User: The target is a nuclear transport factor 2 family protein from Cyanophyceae.

Target sequence: MEAAINAHDIDAFVNCFANDFVGEQPVHPKRNVTGAEQVRKNWTGIFAQVPDLQAKLVAHTIAGDMGWSEWHWQGKHINSTEFNMRGVVVVGLRENTIAWARLYMEPVQSGSNAIL

Starting nanobody, numbered sequentially along the chain: QVQLVETGGGLVQPGGSLRLSCTASGFTLGGYDMNWVRQAPGKGLEWLSGIMKVWGEIYYADSVKGRFTISRDNAKNTLYLQMNSLQPDDTAVYFCAKGIAYRDSSGRYRISADYWGQGTQVTVSS

Co-folded model of the target and the binder:
């Protein structure tokens, strides 16, 4: 999956998802996704808007049919703003394919104030 | 067009090592389950190892665990099999395959692949 994102290969990326995939963003529930074709539409848009997008799989672990991954996605949006996302993606696997996901990906804040 | 091309086979003495390569064209390796499979003379296909598409998880058949190492280079779109401590019963045609490995009801690994390379011959003999 990391390699598919970094190649901007939409077919390779979408191949990681089941056709009946269900995606949630629990902090942003209006962004919920159903089906691999919606994933294709959304990420085709992301690759067009962030043409230098790079993804790093920071860490992951698997327990049974569930996986937890930490990601860093970064690049420059075509409007010259920074695209800089960090977070966790929880997935359910079916036959080595993502059947569902919960995404906790958020923009990295540019503010300087620390929370102690 | 999807192609898989294996190289690196040959004749080696018992206890020797070989590194097989599989270069892919027409697709990005890192988005698909990729496998090494072999067929010994007069025998069926034996799944050896795979790298999974989601996270790059690696699995080995018990027969090769500890002796063989699968890896890939995403920049070169190439899959590798490092084979160490080779013995005469490792003699086979070795295939790179794009497809899903699964366990059957008896617990044996099987493969359902949509693309295969041509194979490369490995012969372990003194």
């Amino acid at each position: 999956m990391e390699a598919a994102i970094n190649a901007h290969d939409i077919d390779a990326f979408v191949n990681c998802f089941a056709n009946d995939f269900v995606g949630e963003q629990p902090v942003h529930p209006k962004r919920n996704v159903t089906g691999a074709e919606q994933v294709r539409k959304n990420w085709t848009g992301i690759f067009a808007q962030v043409p230098d997008l790079q993804a790093k799989l920071v860490a992951h672990t698997i327990a049974g049919d569930m996986g937890w991954s930490e990601w860093h996605w970064q690049g420059k949006h075509i409007n010259s703003t920074e695209f800089n996302m960090r977070g966790v993606v929880v997935v359910g696997l079916r036959e080595n394919t993502i059947a569902w996901a919960r995404l906790y990906m958020e923009p990295v804040q540019s503010g300087s104030n620390a929370i102690l | 067009q999807v192609q898989l091309v294996e190289t690196g086979g040959g004749l080696v003495q018992p206890g020797g090592s070989l590194r097989l390569s599989c270069t892919a064209s027409g697709f990005t390796l890192g988005g698909y389950d990729m496998n090494w499979v072999r067929q010994a003379p007069g025998k069926g296909l034996e799944w050896l190892s795979g790298i999974m598409k989601v996270w790059g998880e690696i699995y080995y058949a018990d027969s090769v665990k500890g002796r063989f190492t699968i890896s890939r280079d995403n920049a070169k779109n190439t899959l590798y099999l490092q084979m160490n401590s080779l013995q005469p019963d490792d003699t086979a045609v070795y295939f790179c395959a794009k497809g899903i490995a699964y366990r059957d009801s008896s617990g044996r690994y099987r493969i359902s692949a949509d693309y295969w390379g041509q194979g490369t011959q490995v012969t372990v003999s003194s």

Advisor: All structures and binding changes here are computational predictions, unconfirmed by measurement.

User: Does changing the binder's aspartate 33 to phenylalanine loosen its hold on the target?

Advisor: Yes, the predicted hold is greatly reduced. Asp33, in CDR1, only grazes the target's Asn96, and with Phe33 the binder cannot be placed reliably. So slight a contact explains little, though a bulky, nonpolar ring may fit poorly beside that polar residue. The starting design remains the incumbent, the best so far.

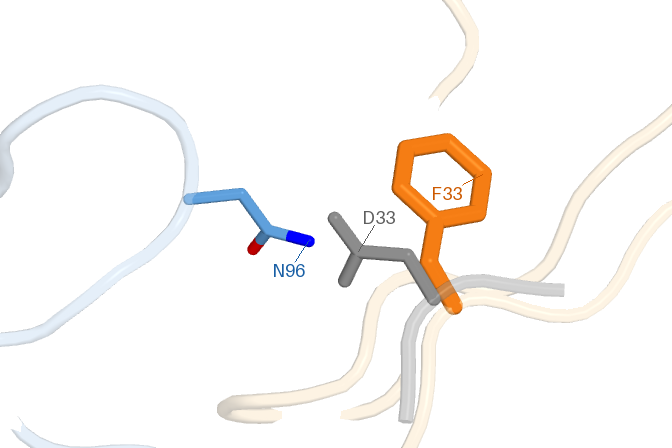
Aspartate 33 to phenylalanine near the target's Asn96, with the old side chain gray, the new one orange and target residues blue. In every panel, a dashed line is a polar contact in that particular model; a bond that most other predictions lack is treated as absent in the text.

User: Does valine 54 to alanine reduce the binder's affinity?

Advisor: Yes, it sharply reduces the computed affinity. Val54, in CDR2, rests against the target's Leu93 and Ile98, two hydrophobic strand residues. The alanine variant has no dependable binding position, probably because a lone methyl group cannot fill the space that valine's branched side chain occupies. The incumbent stays.

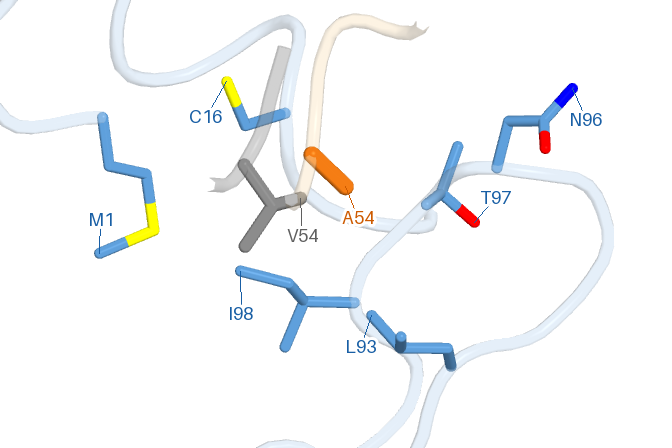
Valine 54 to alanine, with the target's Leu93, Ile98 and neighbouring residues.

User: How would you characterise the impact of glutamate 57 to tyrosine on the bound state?

Advisor: The modelled bound state is destabilised. The binder's Glu57, in CDR2, lies against the target's Ile62, while the tyrosine variant yields no trustworthy arrangement from which to read contacts. Either the lost negative charge or the added bulk could be responsible. The mutation is dropped.

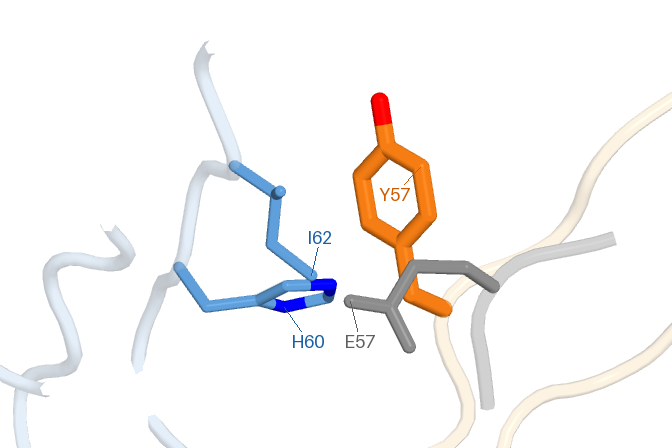
Glutamate 57 to tyrosine, beside the target's His60 and Ile62.

User: Will isoleucine 100 to tyrosine let the binder engage the target more strongly?

Advisor: Yes, it is predicted to engage more strongly. Ile100, in CDR3, has no consistent contact with the target, whereas Tyr100 just reaches the target's loop residues Glu95 and Asn96. A longer side chain with a hydroxyl tip plausibly suits this polar loop, although such light contact is only a partial explanation. The Tyr100 design becomes the incumbent.

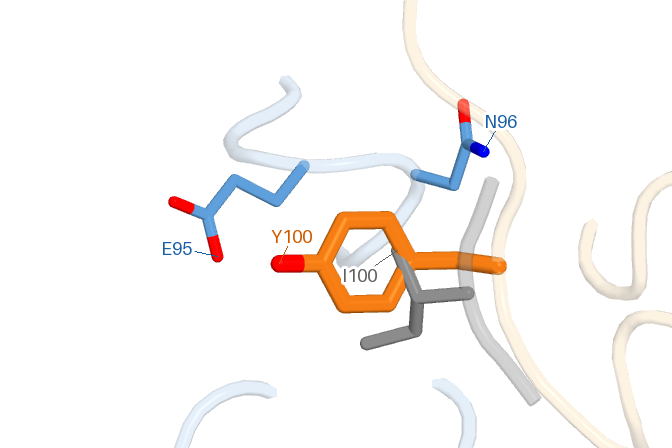
Isoleucine 100 to tyrosine, beside the target's Glu95 and Asn96.

User: What consequence does valine 54 to lysine have for binding?

Advisor: Binding is expected to become much weaker. In the incumbent, Val54 touches the target's Ile98 and shares a backbone hydrogen bond with its Met1. With lysine, no reliable complex emerges. A long, charged side chain is probably costly to bury on this hydrophobic patch, and Val54 is kept.

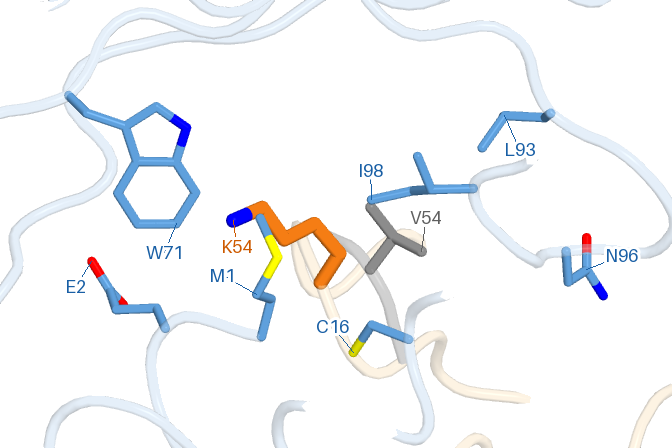
Valine 54 to lysine, overlaid on the earlier design's pose, with target residues including Met1, Leu93 and Ile98.

User: Does tyrosine 32 to tryptophan reduce how well the binder holds on?

Advisor: Yes, the computed hold is reduced. Tyr32, in CDR1, sits against the target's helical residues Ala12 and Asn15, and Trp32 does too. Elsewhere, however, the binder's Gly31 loses its backbone hydrogen bond to the target's Asn15, and its Lys53 stops packing against the target's Thr97. The larger ring seems to unsettle these contacts, and the incumbent stands.

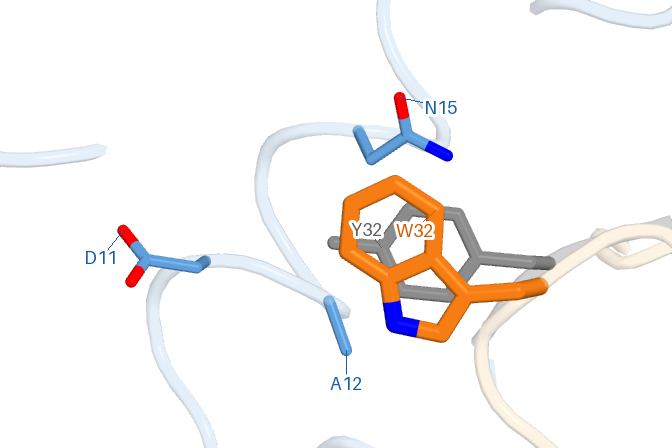
Tyrosine 32 to tryptophan, with the target's Asp11, Ala12 and Asn15.

User: Does lysine 53 to threonine lower the affinity?

Advisor: Yes, predicted affinity falls steeply. Lys53, in CDR2, forms hydrogen bonds with the target's Thr97 and the backbones of its Met1 and Asn15, while lying along its Cys16 and Thr97. The threonine variant cannot be positioned with confidence. A short, branched side chain presumably cannot replace lysine's flexible stem and charged tip, so Lys53 stays.

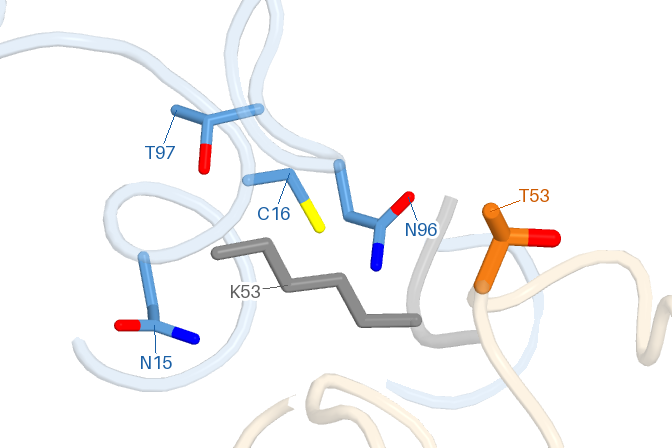
Lysine 53 to threonine, overlaid on the earlier design's pose, with the target's Asn15, Cys16, Asn96 and Thr97.

User: How does tyrosine 32 to arginine affect the bound state?

Advisor: It is predicted to be destabilised. Tyr32 contacts both Ala12 and Asn15 on the target, but Arg32 retains only Ala12. The binder's Thr28 and Asn74 also lose their packing against the target's Asp9 and Ala3, respectively. Taken with the tryptophan step, this suggests that a single aromatic ring fits the helical surface well. The incumbent is unchanged.

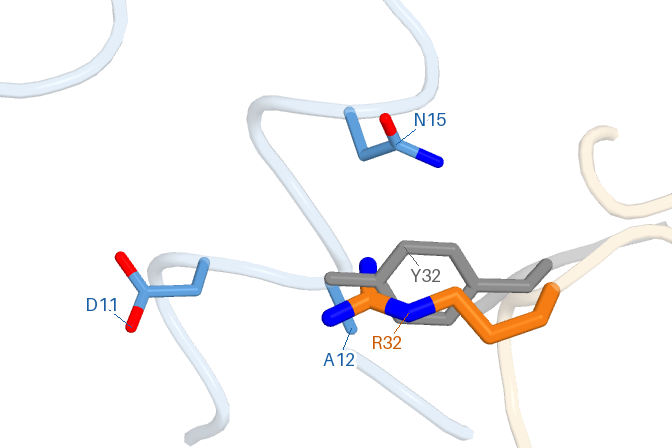
Tyrosine 32 to arginine, with the target's Asp11, Ala12 and Asn15.

User: Will valine 54 to threonine make the binder engage more strongly?

Advisor: No, less strongly, according to the prediction. Thr54 keeps valine's contact with the target's Ile98 but lacks the backbone hydrogen bond to its Met1. Threonine has nearly the same shape as valine, with a hydroxyl replacing one methyl, so the likely problem is polarity in a nonpolar setting. Val54 is retained.

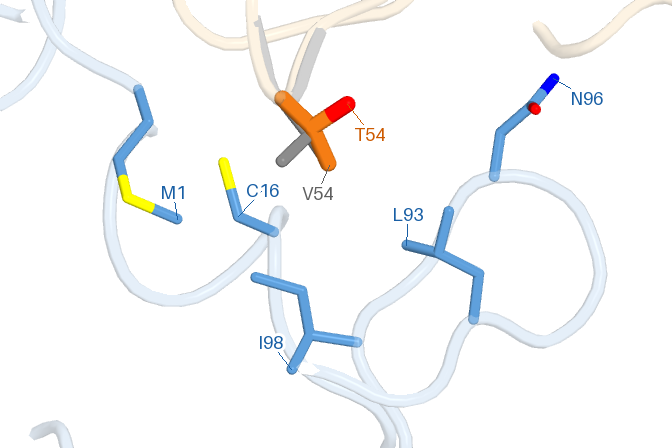
Valine 54 to threonine, with target residues including Met1, Leu93 and Ile98.

User: What does glutamate 57 to aspartate do to binding?

Advisor: Modelled binding becomes stronger. In the incumbent, Glu57 forms a hydrogen bond with the target's His60 and leans on both His60 and Ile62. Asp57 keeps both interactions with His60 and gives up Ile62, while the binder's Tyr100 settles against the target's Asn96. The shorter acid may hold the histidine with less flexibility to lose. Asp57 joins Tyr100 in the new incumbent.

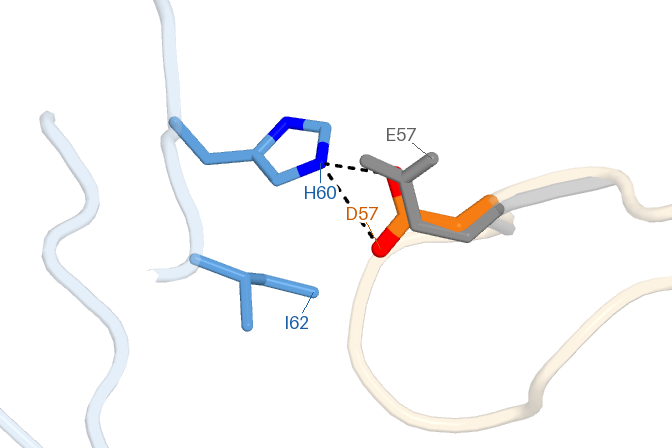
Glutamate 57 to aspartate, beside the target's His60 and Ile62.

User: Does aspartate 57 to tyrosine weaken the binder's hold?

Advisor: Yes, the expected hold is far weaker. Tyr57 meets the target's Ile62 instead of bonding to its His60, and the binder shifts. Its Val54 loses the backbone hydrogen bond to the target's Met1, and its Trp55 loses contact with the target's Leu93. Tyrosine has now fared worse than both acids, which suggests that a compact carboxylate suits this spot. Asp57 stays.

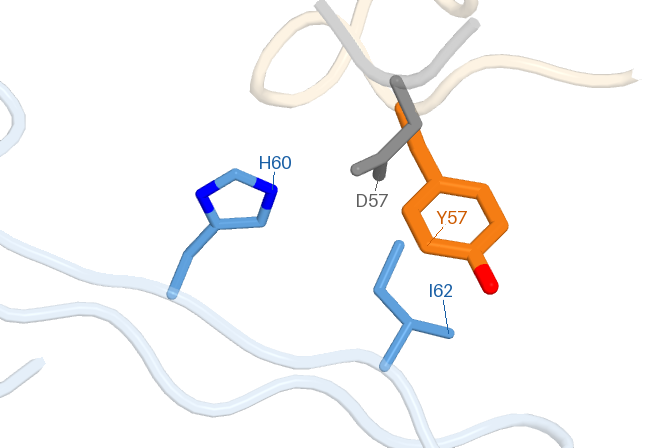
Aspartate 57 to tyrosine, beside the target's His60 and Ile62.

User: Does tyrosine 100 to aspartate reduce affinity for the target?

Advisor: Yes, computed affinity drops a long way. Tyr100 rests on the target's Glu95 and Asn96, whereas the aspartate variant has no convincing bound arrangement. Aspartate lacks the ring's reach and could bring a negative charge close to that of Glu95. The incumbent keeps Tyr100.

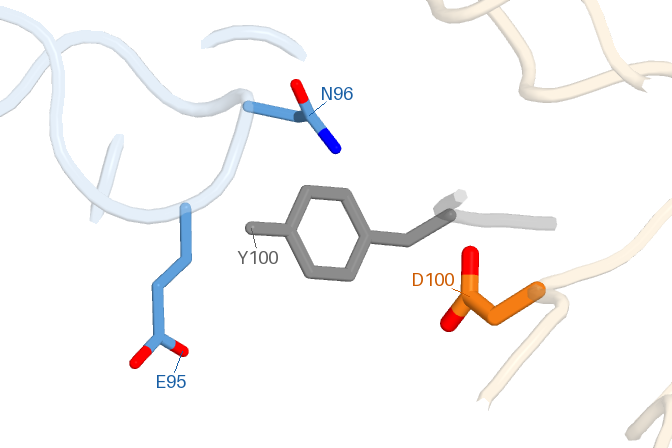
Tyrosine 100 to aspartate, beside the target's Glu95 and Asn96.

User: What is the impact of tryptophan 55 to phenylalanine on the bound state?

Advisor: The modelled bound state is stabilised. Trp55, in CDR2, contacts the target's strand residues Leu57, His60, Ile62, Gly67, Ser69, Val91 and Leu93. Phe55 gives up Gly67 and Leu93, keeps the rest and adds the target's Trp71, while the binder's Val54 takes up the contact with Leu93. The smaller ring may sit more comfortably in this largely hydrophobic pocket and leave room for its neighbour. Phe55 is carried forward with Asp57 and Tyr100.

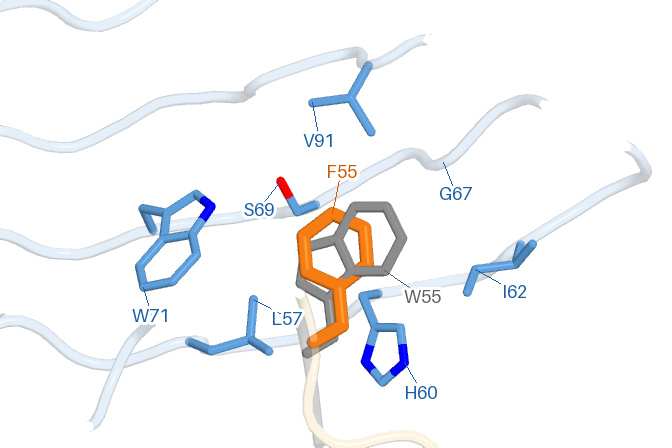
Tryptophan 55 to phenylalanine, among target residues including Leu57, His60, Ile62, Trp71 and Val91.

User: Will lysine 53 to tryptophan strengthen engagement with the target?

Advisor: No, predicted engagement is far weaker. Lys53's contacts with the target's Met1, Asn15, Cys16 and Thr97 disappear, and the binder adopts a different pose. There, Trp53 forms a hydrogen bond to the backbone of the target's Arg31 and touches its Val33, Asn42 and Ile46. As with threonine, the original site appears to need lysine's slender shape and amino group. The mutation is discarded.

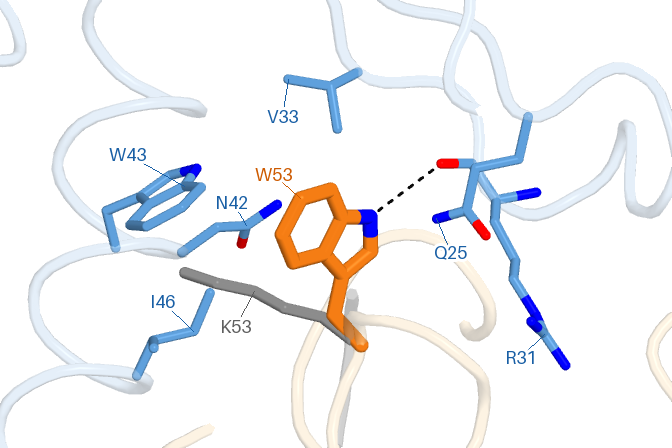
Lysine 53 to tryptophan, with the old binder overlaid on the new pose near target residues including Arg31, Val33, Asn42 and Ile46.

User: What consequence does phenylalanine 55 to glutamine have for binding?

Advisor: Binding is computed to become much weaker. Phe55 nestles among the target's Leu57, Ile62, Trp71, Val91 and their neighbours, but with glutamine the binder's placement is uncertain. A flexible, polar amide is probably a poor substitute in a pocket that accommodates both aromatic residues. The incumbent keeps Phe55.

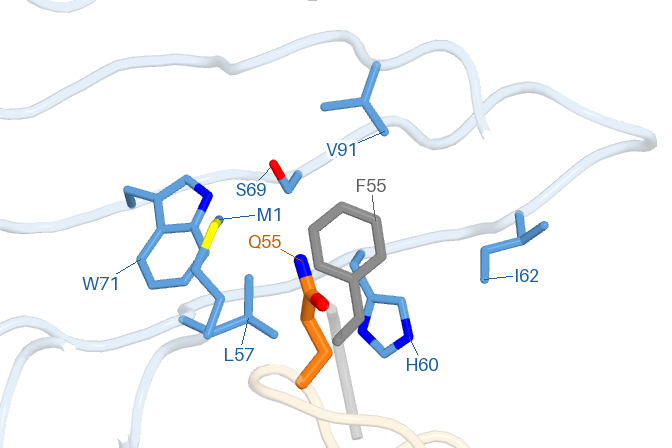
Phenylalanine 55 to glutamine, overlaid on the earlier design's pose, with target residues including Leu57, Ile62, Trp71 and Val91.

User: Does glycine 31 to leucine reduce the binder's hold?

Advisor: No, the predicted hold is about the same. Gly31, in CDR1, makes a backbone hydrogen bond to the target's Asn15, whereas Leu31 lies against its Ala3, Ala4, Asp9 and Ala12. The binder's Asp33 and Lys53 gain contact with the target's Asn96, and its Tyr100 gains a hydrogen bond to Glu95 in the same loop. However, the binder's Thr28 lets go of the target's Asp9, and Lys53 loses its hydrogen bond to the target's Thr97. Gains and losses seem to cancel, and the incumbent keeps Gly31.

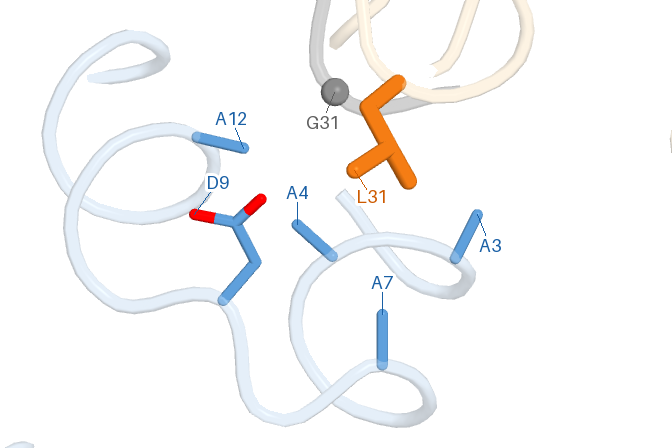
Glycine 31 to leucine, with the target's Ala3, Ala4, Ala7, Asp9 and Ala12.

User: Which design ranks best overall?

Advisor: The best combines isoleucine 100 to tyrosine, glutamate 57 to aspartate and tryptophan 55 to phenylalanine. It is predicted to bind far better than the starting design, with a confidently modelled interface.

Its sequence: QVQLVETGGGLVQPGGSLRLSCTASGFTLGGYDMNWVRQAPGKGLEWLSGIMKVFGDIYYADSVKGRFTISRDNAKNTLYLQMNSLQPDDTAVYFCAKGYAYRDSSGRYRISADYWGQGTQVTVSS

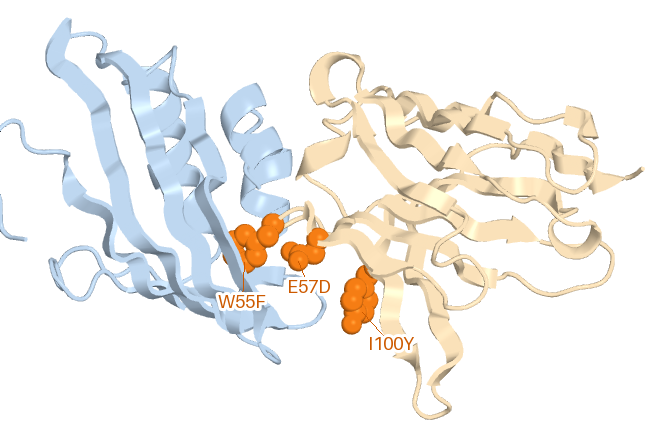
The whole final complex, with the target pale blue, the binder pale orange and the side chains that differ from the start as orange spheres.

User: What does this target want from a binder?

Advisor: The predictions favour an interface centred on CDR2. Lysine at binder position 53 reaches the target's Asn15 backbone and Thr97, and a branched, nonpolar valine at 54 covers its Leu93 and Ile98. Position 55 calls for an aromatic ring against the target's strands, preferably phenylalanine, and 57 for an acid facing its His60, preferably aspartate. Tyrosines at 32 and 100 add support on the target's helical surface and its Glu95 and Asn96 loop, respectively, while the binder's Asp33 forms a hydrogen bond with that Asn96 in the final model.

On the binder, the predictions argue against threonine or tryptophan at 53, a smaller, polar or charged residue at 54, glutamine at 55 and tyrosine at 57. They also disfavour tryptophan or arginine at 32, phenylalanine at 33 and aspartate at 100. Position 31 tolerates leucine, but its new contacts come at the expense of existing ones and bring no clear predicted gain.